# Side-chain swaps in a minibinder against FliS

The target is the flagellar secretion chaperone FliS from Paenibacillaceae.

Target sequence: MNARPQDIYARTQVNTAHPGELTLMLYNGCLKFMKQAREHLENKNIEARNTNIKRALDIIEELQATLNMQYDISRNLFSLYAFIKDKLIEANMRMSKESIQIAYDMTEELRDTWAQALKQVKTQGAK

Starting binder sequence: MKDSILEALEAHAEFSRQNGGTISQNAMFEEILANEESGRVYLEGVEAIVRKAERRPGFRLVR

Modelled complex:
């Protein structure tokens, strides 16, 4: 073995994004764009609001489009992502702060759930 | 302009290409579900979110 498993594992956790970390980064990015969109809605900056909603939509579409539908859980996620996208579209069409908040809250819950699962997986790395 | 979020999206796309289109979500499903505790935590968490979403107009659960 050219490198010890412990060295590879530690470097992956610290320096290289674990596959789960990439998804977590996407959730966090989506939340940031939604927060910025909400702020721009309040400041009546329509163009900046739309830009941030589109960026949030791009992230959700990527997550949804790449789901492996052989897993039962993917059906739940697909439905949740579709709903988040609907709320982001409503926010653009109707300038709805409430629709952005709904999308934000749901994405935050998904992010927290993913983070909990990722933590469990990382503590099991010795298995 | 390009910030950490766009970098994450590009990294996710690159990871998918290198792994034959498998994204980090799918790779994690196999790891998460292989362990009873992490599997339970994730499945129960997502199900709770679905139950909350079912109370909102316009939510449609895919079967």

Nothing here is measured in a lab: every structure and every effect on binding is a computer prediction.

## Step 1

Q: Are the binder swaps D3L, I23S and S38A bad news for binding?

A: No, good news: predicted binding rises, and this becomes the running best. Loop residue D3 has no steady partner, whereas leucine lies against target Y9, Q13 and M25. Loop residue 23 and helix 3 residue 38 shrink, loosening their contacts with target T66 and Q120, respectively. The added nonpolar contact plausibly helps, though no swap is tested alone.

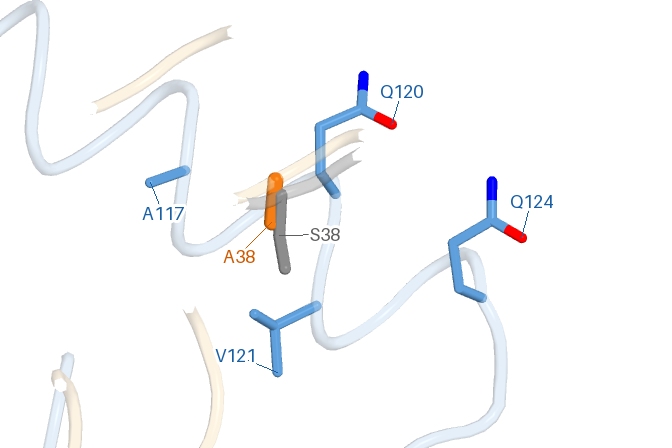
S38A beside target A117, Q120 and V121, with the old side chain gray, the new one orange and target residues blue. These views use one predicted model apiece and draw its polar contacts as dashes; the discussion ignores those that don't recur across predictions.

## Step 2

Q: Is the E30W, F59Y variant worth synthesizing for tighter binding?

A: No, it is predicted to bind far worse, so neither swap stays. In helix 2, E30 hydrogen-bonds to target Y71, which tryptophan only grazes. In the tail loop, tyrosine keeps F59's contacts with target S79, L80 and F83. The lost bond could be responsible, as could a hydroxyl placed in a largely nonpolar patch.

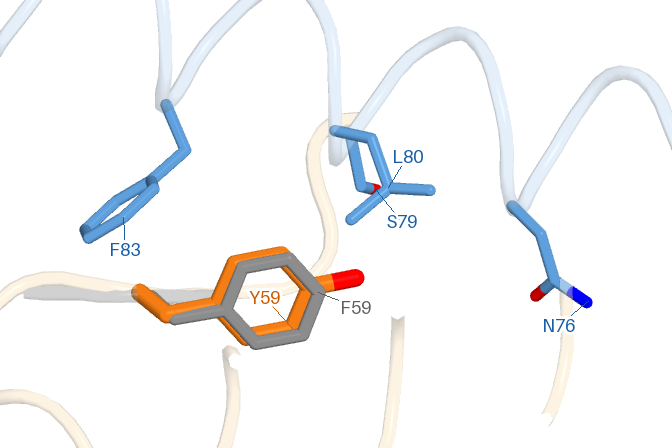
F59Y beside target S79, L80 and F83.

## Step 3

Q: True or false: S24A with N26D weakens the binder.

A: False; predicted binding barely shifts, and the running best stands. Early in helix 2, alanine gives up S24's hydrogen bond to target T23. Aspartate keeps N26's bond to the target backbone at N68 but loses the one at T66. Those lost bonds appear dispensable, unless new packing elsewhere compensates.

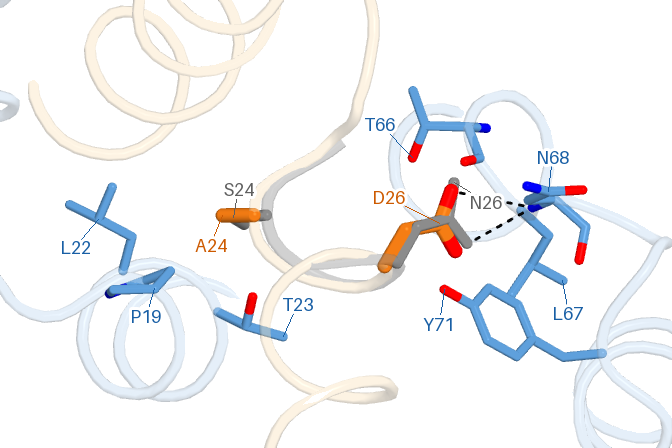
S24A and N26D among target P19, T23, T66 and N68.

## Step 4

Q: Does the I5A, A13R variant outperform the running best?

A: Yes, it is predicted to bind better, and both helix 1 swaps carry forward. Alanine at position 5 still meets target G29 and F33 but no longer reaches I59. Position 13, previously without a steady partner, now forms a salt bridge with target E62. That charge pairing is a likely contributor, although the swaps are not separated.

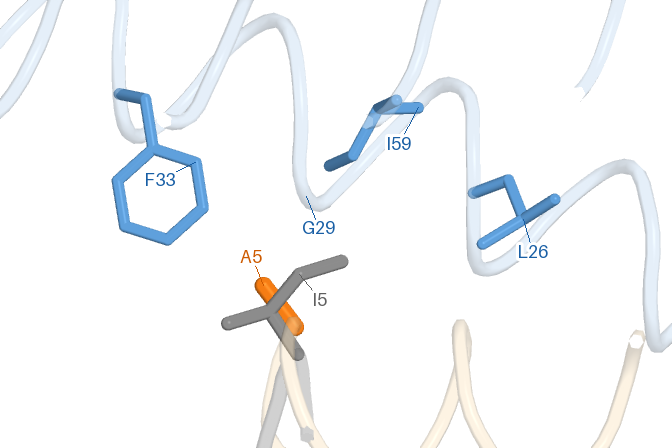
I5A near target G29, F33 and I59.

## Step 5

Q: Do S24R and R60L spell trouble for binding?

A: Yes, predicted binding suffers, and both are dropped. Arginine at position 24 loses the hydrogen bond to target T23, and binder F15 comes away from target P19 and L22. Tail residue 60 bonds to target S79 through its backbone, which leucine preserves. Since alanine at 24 loses the same T23 bond harmlessly in step 3, arginine's bulk or charge is the likelier problem.

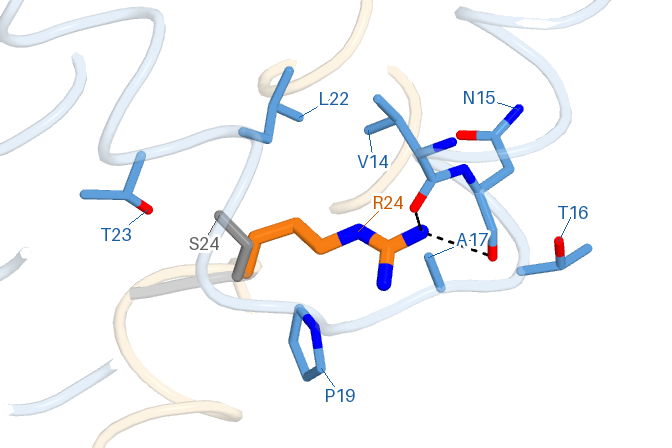
S24R near target P19, L22 and T23.

## Step 6

Q: If tighter binding is the goal, is M28Q with E30M worth making?

A: No, it is expected to bind worse, so the running best stays. In helix 2, M28 rests against target G20, W114, L118 and V121. Glutamine adds hydrogen bonds to target H18 and G20, but loses V121 and brings an amide into greasy surroundings. Methionine at 30 forfeits the bond to target Y71. Either change could account for the decline.

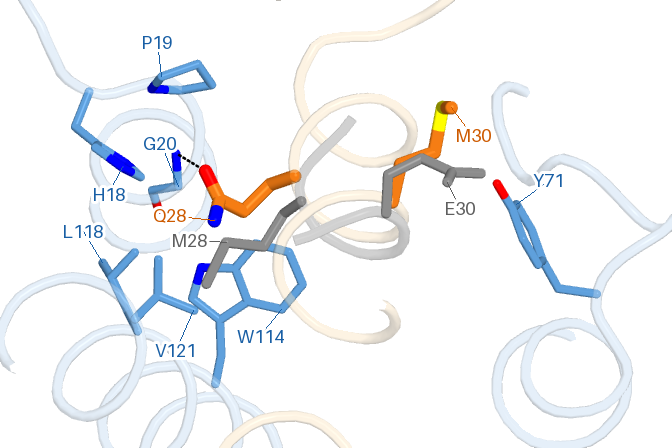
M28Q and E30M with target H18, G20, Y71 and W114.

## Step 7

Q: True or false: E31Y with V62T makes a weaker binder.

A: False; modelled binding hardly moves, and neither is kept. Tyrosine in helix 2 replaces E31's hydrogen bond to target H18 with packing. In the tail, threonine, branched like valine, still touches target F78 and adds a hydrogen bond to S79. These look like even trades.

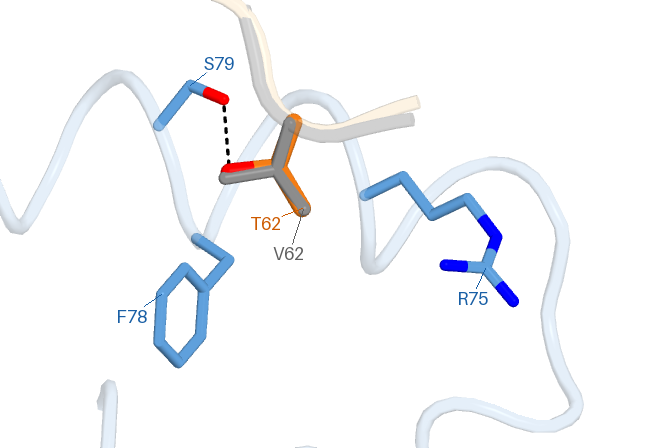
V62T beside target R75, F78 and S79.

## Step 8

Q: Is it correct that S24A with F29I beats the running best?

A: Correct; predicted binding improves, and this variant takes over. In helix 2, F29 touches target L67, Y71, I73, L77 and W114, while isoleucine retains only W114. Alanine at 24 keeps only target P19. These thinner contacts do not explain the gain, although binder L9 and A11 pick up packing elsewhere. The neutral showing of S24A in step 3 points tentatively to F29I.

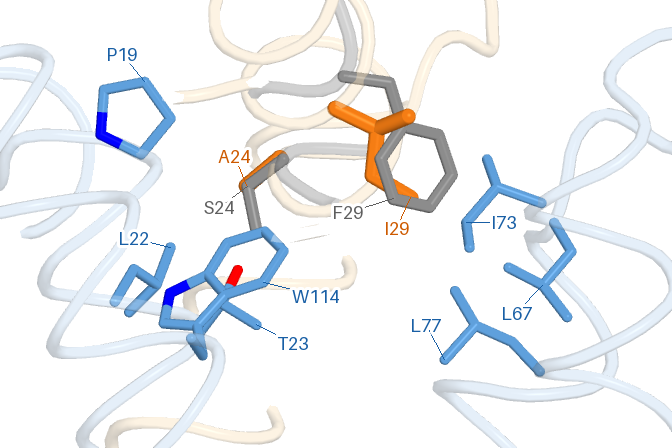
F29I and S24A among target P19, L67, I73 and W114.

## Step 9

Q: Are H12Y, F15Y and Q18E bad news for binding?

A: No, the prediction is neutral, and these helix 1 swaps are left behind. Tyrosine at 12 exchanges histidine's hydrogen bond to target E62 for one to T66. Position 15 keeps a ring against target P19, and position 18 remains peripheral. The target seems to accept either ring at both 12 and 15.

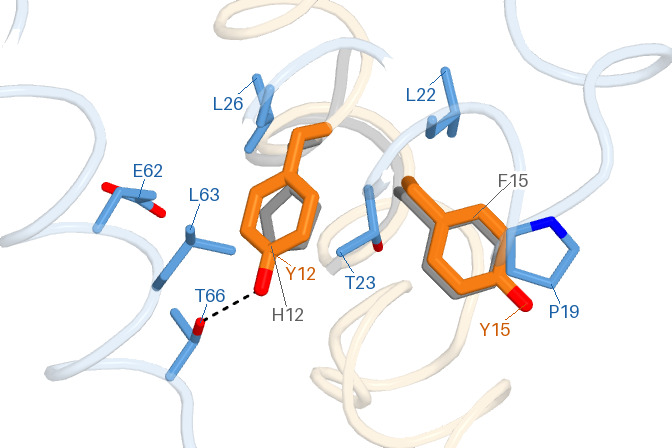
H12Y and F15Y near target P19, L22, E62 and T66.

## Step 10

Q: Would A24V with F59Y be worth synthesizing for a tighter grip?

A: No, computed binding is far worse, and both are discarded. Valine at 24 adds contact with target L22. Tyrosine keeps F59's partners, but neighboring binder R60 loses its backbone bond to target S79. F59Y is common to this large drop and that of step 2, suggesting its hydroxyl is poorly accommodated, though neither step isolates it.

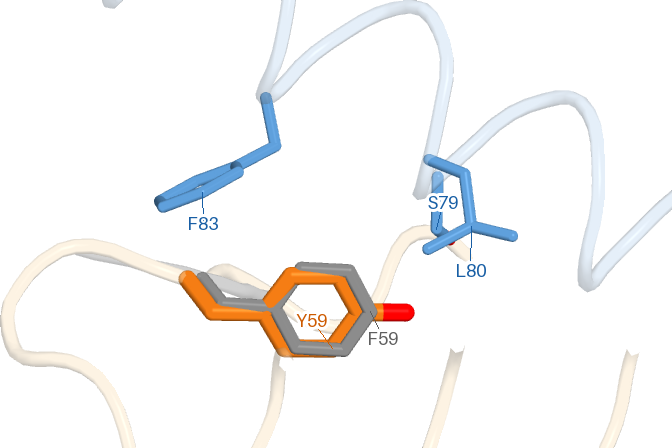
F59Y against target S79, L80 and F83.

## Step 11

Q: True or false: E37L with A53I weakens binding.

A: True, according to the prediction, so helix 3 stays as it is. Leucine loosens E37's contact with target Q120. Isoleucine at 53 reaches target F83 and M106, but binder R56 loses its packing against target F83 and I102. The larger side chain may displace the following loop, costing more than it adds.

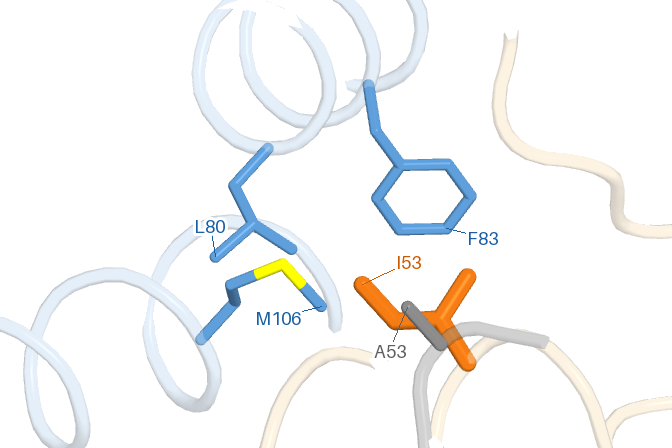
A53I near target L80, F83 and M106.

## Step 12

Q: Does F15Y with A53S outperform the running best?

A: No; predicted performance is on par, and neither is adopted. Tyrosine touches target V14 and P19 just as F15 does. Serine, like alanine at 53, only brushes target L80 and M106. Both add a hydroxyl while largely preserving shape, which probably explains the tolerance.

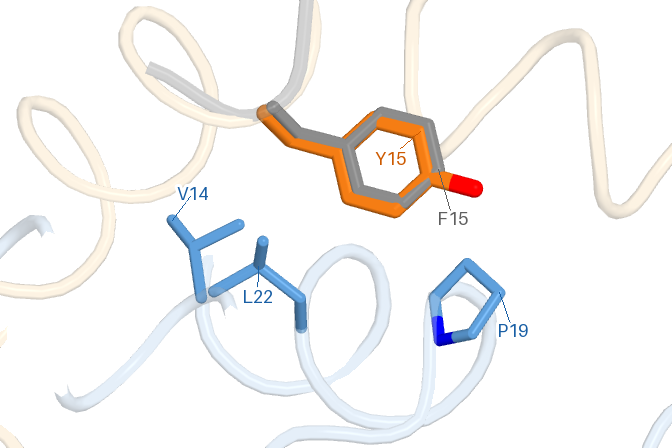
F15Y beside target V14, P19 and L22.

## Step 13

Q: Is L9T with R56W bad news at the interface?

A: Yes, modelled binding suffers, and the running best holds. In helix 1, L9 spans target L26, D58, I59 and E62, whereas the shorter, more polar threonine reaches only E62. Tryptophan at loop position 56 retains arginine's contacts with target F83 and I102. Lost leucine packing is the more apparent explanation.

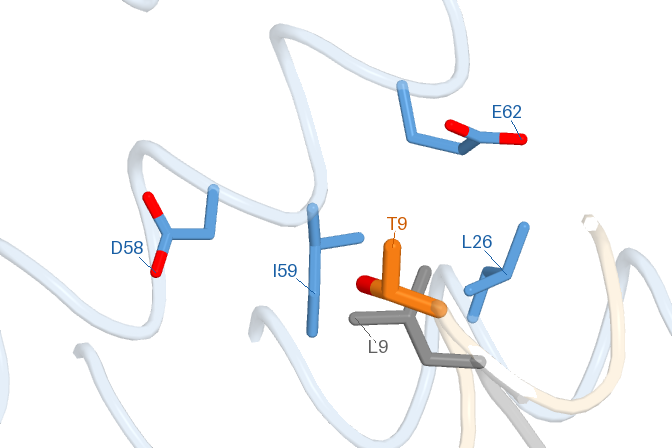
L9T among target L26, D58, I59 and E62.

## Step 14

Q: Is the R13N, V62L variant worth making for stronger binding?

A: No, it is predicted to bind worse and is set aside. Short, uncharged asparagine cannot maintain R13's salt bridge to target E62, and nearby binder L9 loses some packing. Leucine at binder position 62 keeps valine's contacts and adds target R75. The missing charge pair seems the likelier cause.

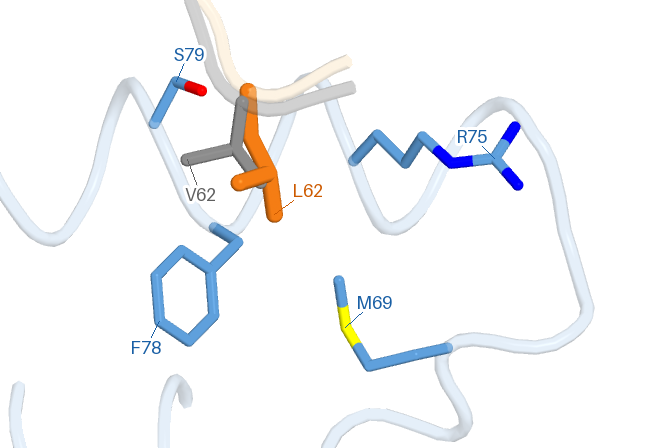
V62L near target R75, F78 and S79.

## Step 15

Q: True or false: R13Y, I32M and R63K together make a weaker binder.

A: True; computed binding weakens, and none is retained. Tyrosine lies against target E62 but offers no positive charge. Methionine in helix 2 keeps I32's contacts with target W114 and A117, and the terminal lysine keeps the backbone bond to target R75. As in step 14, suspicion falls on the lost salt bridge.

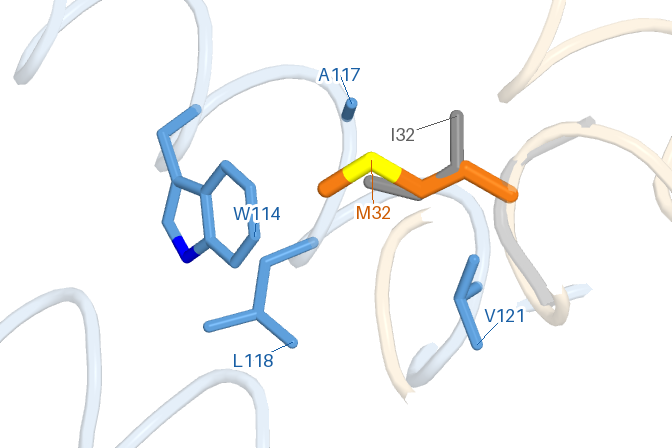
I32M beside target W114 and A117.

## Step 16

Q: Is it correct that M28I with N35D surpasses the running best?

A: Incorrect; the two are predicted to be about level, so nothing carries forward. Isoleucine at 28 keeps target H18, G20 and W114, trading L118 and V121 for Y9 and P19. Loop residue 35 stays at the fringe, near target Q124. Set beside glutamine in step 6, this suggests that nonpolar character matters more at 28 than exact shape.

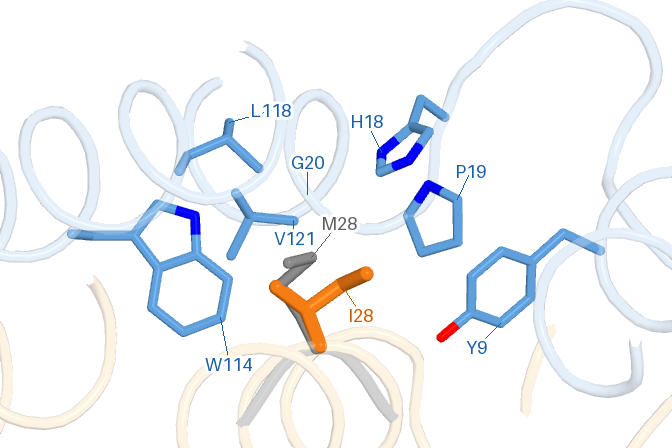
M28I among target Y9, H18, P19, G20 and W114.

## Step 17

Q: Do L3I and R56Y spell trouble for binding?

A: No, the predicted effect is neutral, leaving the running best in place. Isoleucine matches L3's contacts with target Q13 and M25, and tyrosine matches R56's with target F83 and I102. Arginine at 56 may therefore serve mainly as a packing surface, which a tyrosine ring can also supply.

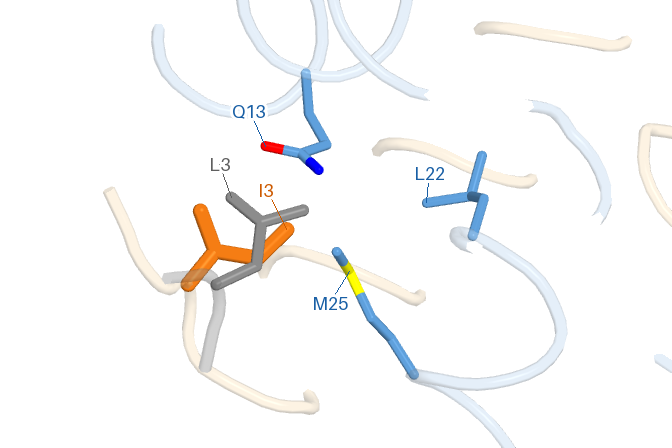
L3I beside target Q13, L22 and M25.

## The overall best and what FliS favors

The overall best is the step 8 design, carrying D3L, I5A, A13R, I23S, S24A, F29I and S38A. It is predicted to bind far better than the start, and its interface is modelled with confidence.

Final binder sequence: MKLSALEALEAHREFSRQNGGTSAQNAMIEEILANEEAGRVYLEGVEAIVRKAERRPGFRLVR

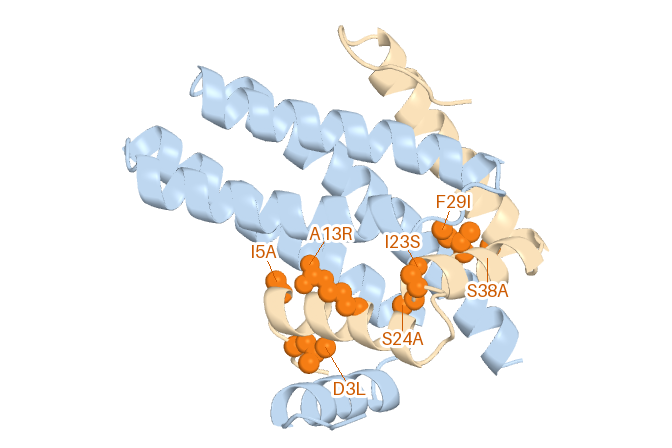
The whole final complex, with the target pale blue, the binder pale orange and side chains that differ from the start as orange spheres.

In and around binder helix 1, the predictions favor a branched nonpolar residue at 3 against target M25, leucine at 9 against target L26 and I59, and arginine at 13 to pair with target E62. Alanine suffices at 5, and binder positions 12 and 15 accept more than one kind of ring.

In helix 2, they favor a small residue at 24, nonpolar side chains at 28, 29 and 32 around target W114, and glutamate at 30 for target Y71. Binder Q25 and N26 supply hydrogen bonds. In helix 3, Y42, V46, I49 and V50 cover target I73, L77 and L80, though these positions are never varied. The tail does best with phenylalanine at 59 against target L80 and F83, alongside backbone bonds to target R75 and S79.

The predictions argue most strongly against tyrosine at binder position 59. They also disfavor losing the charge at 13, replacing E30, polar residues at 9 or 28, and added bulk at 24 or 53. Because every step combines swaps, each of these preferences remains an inference.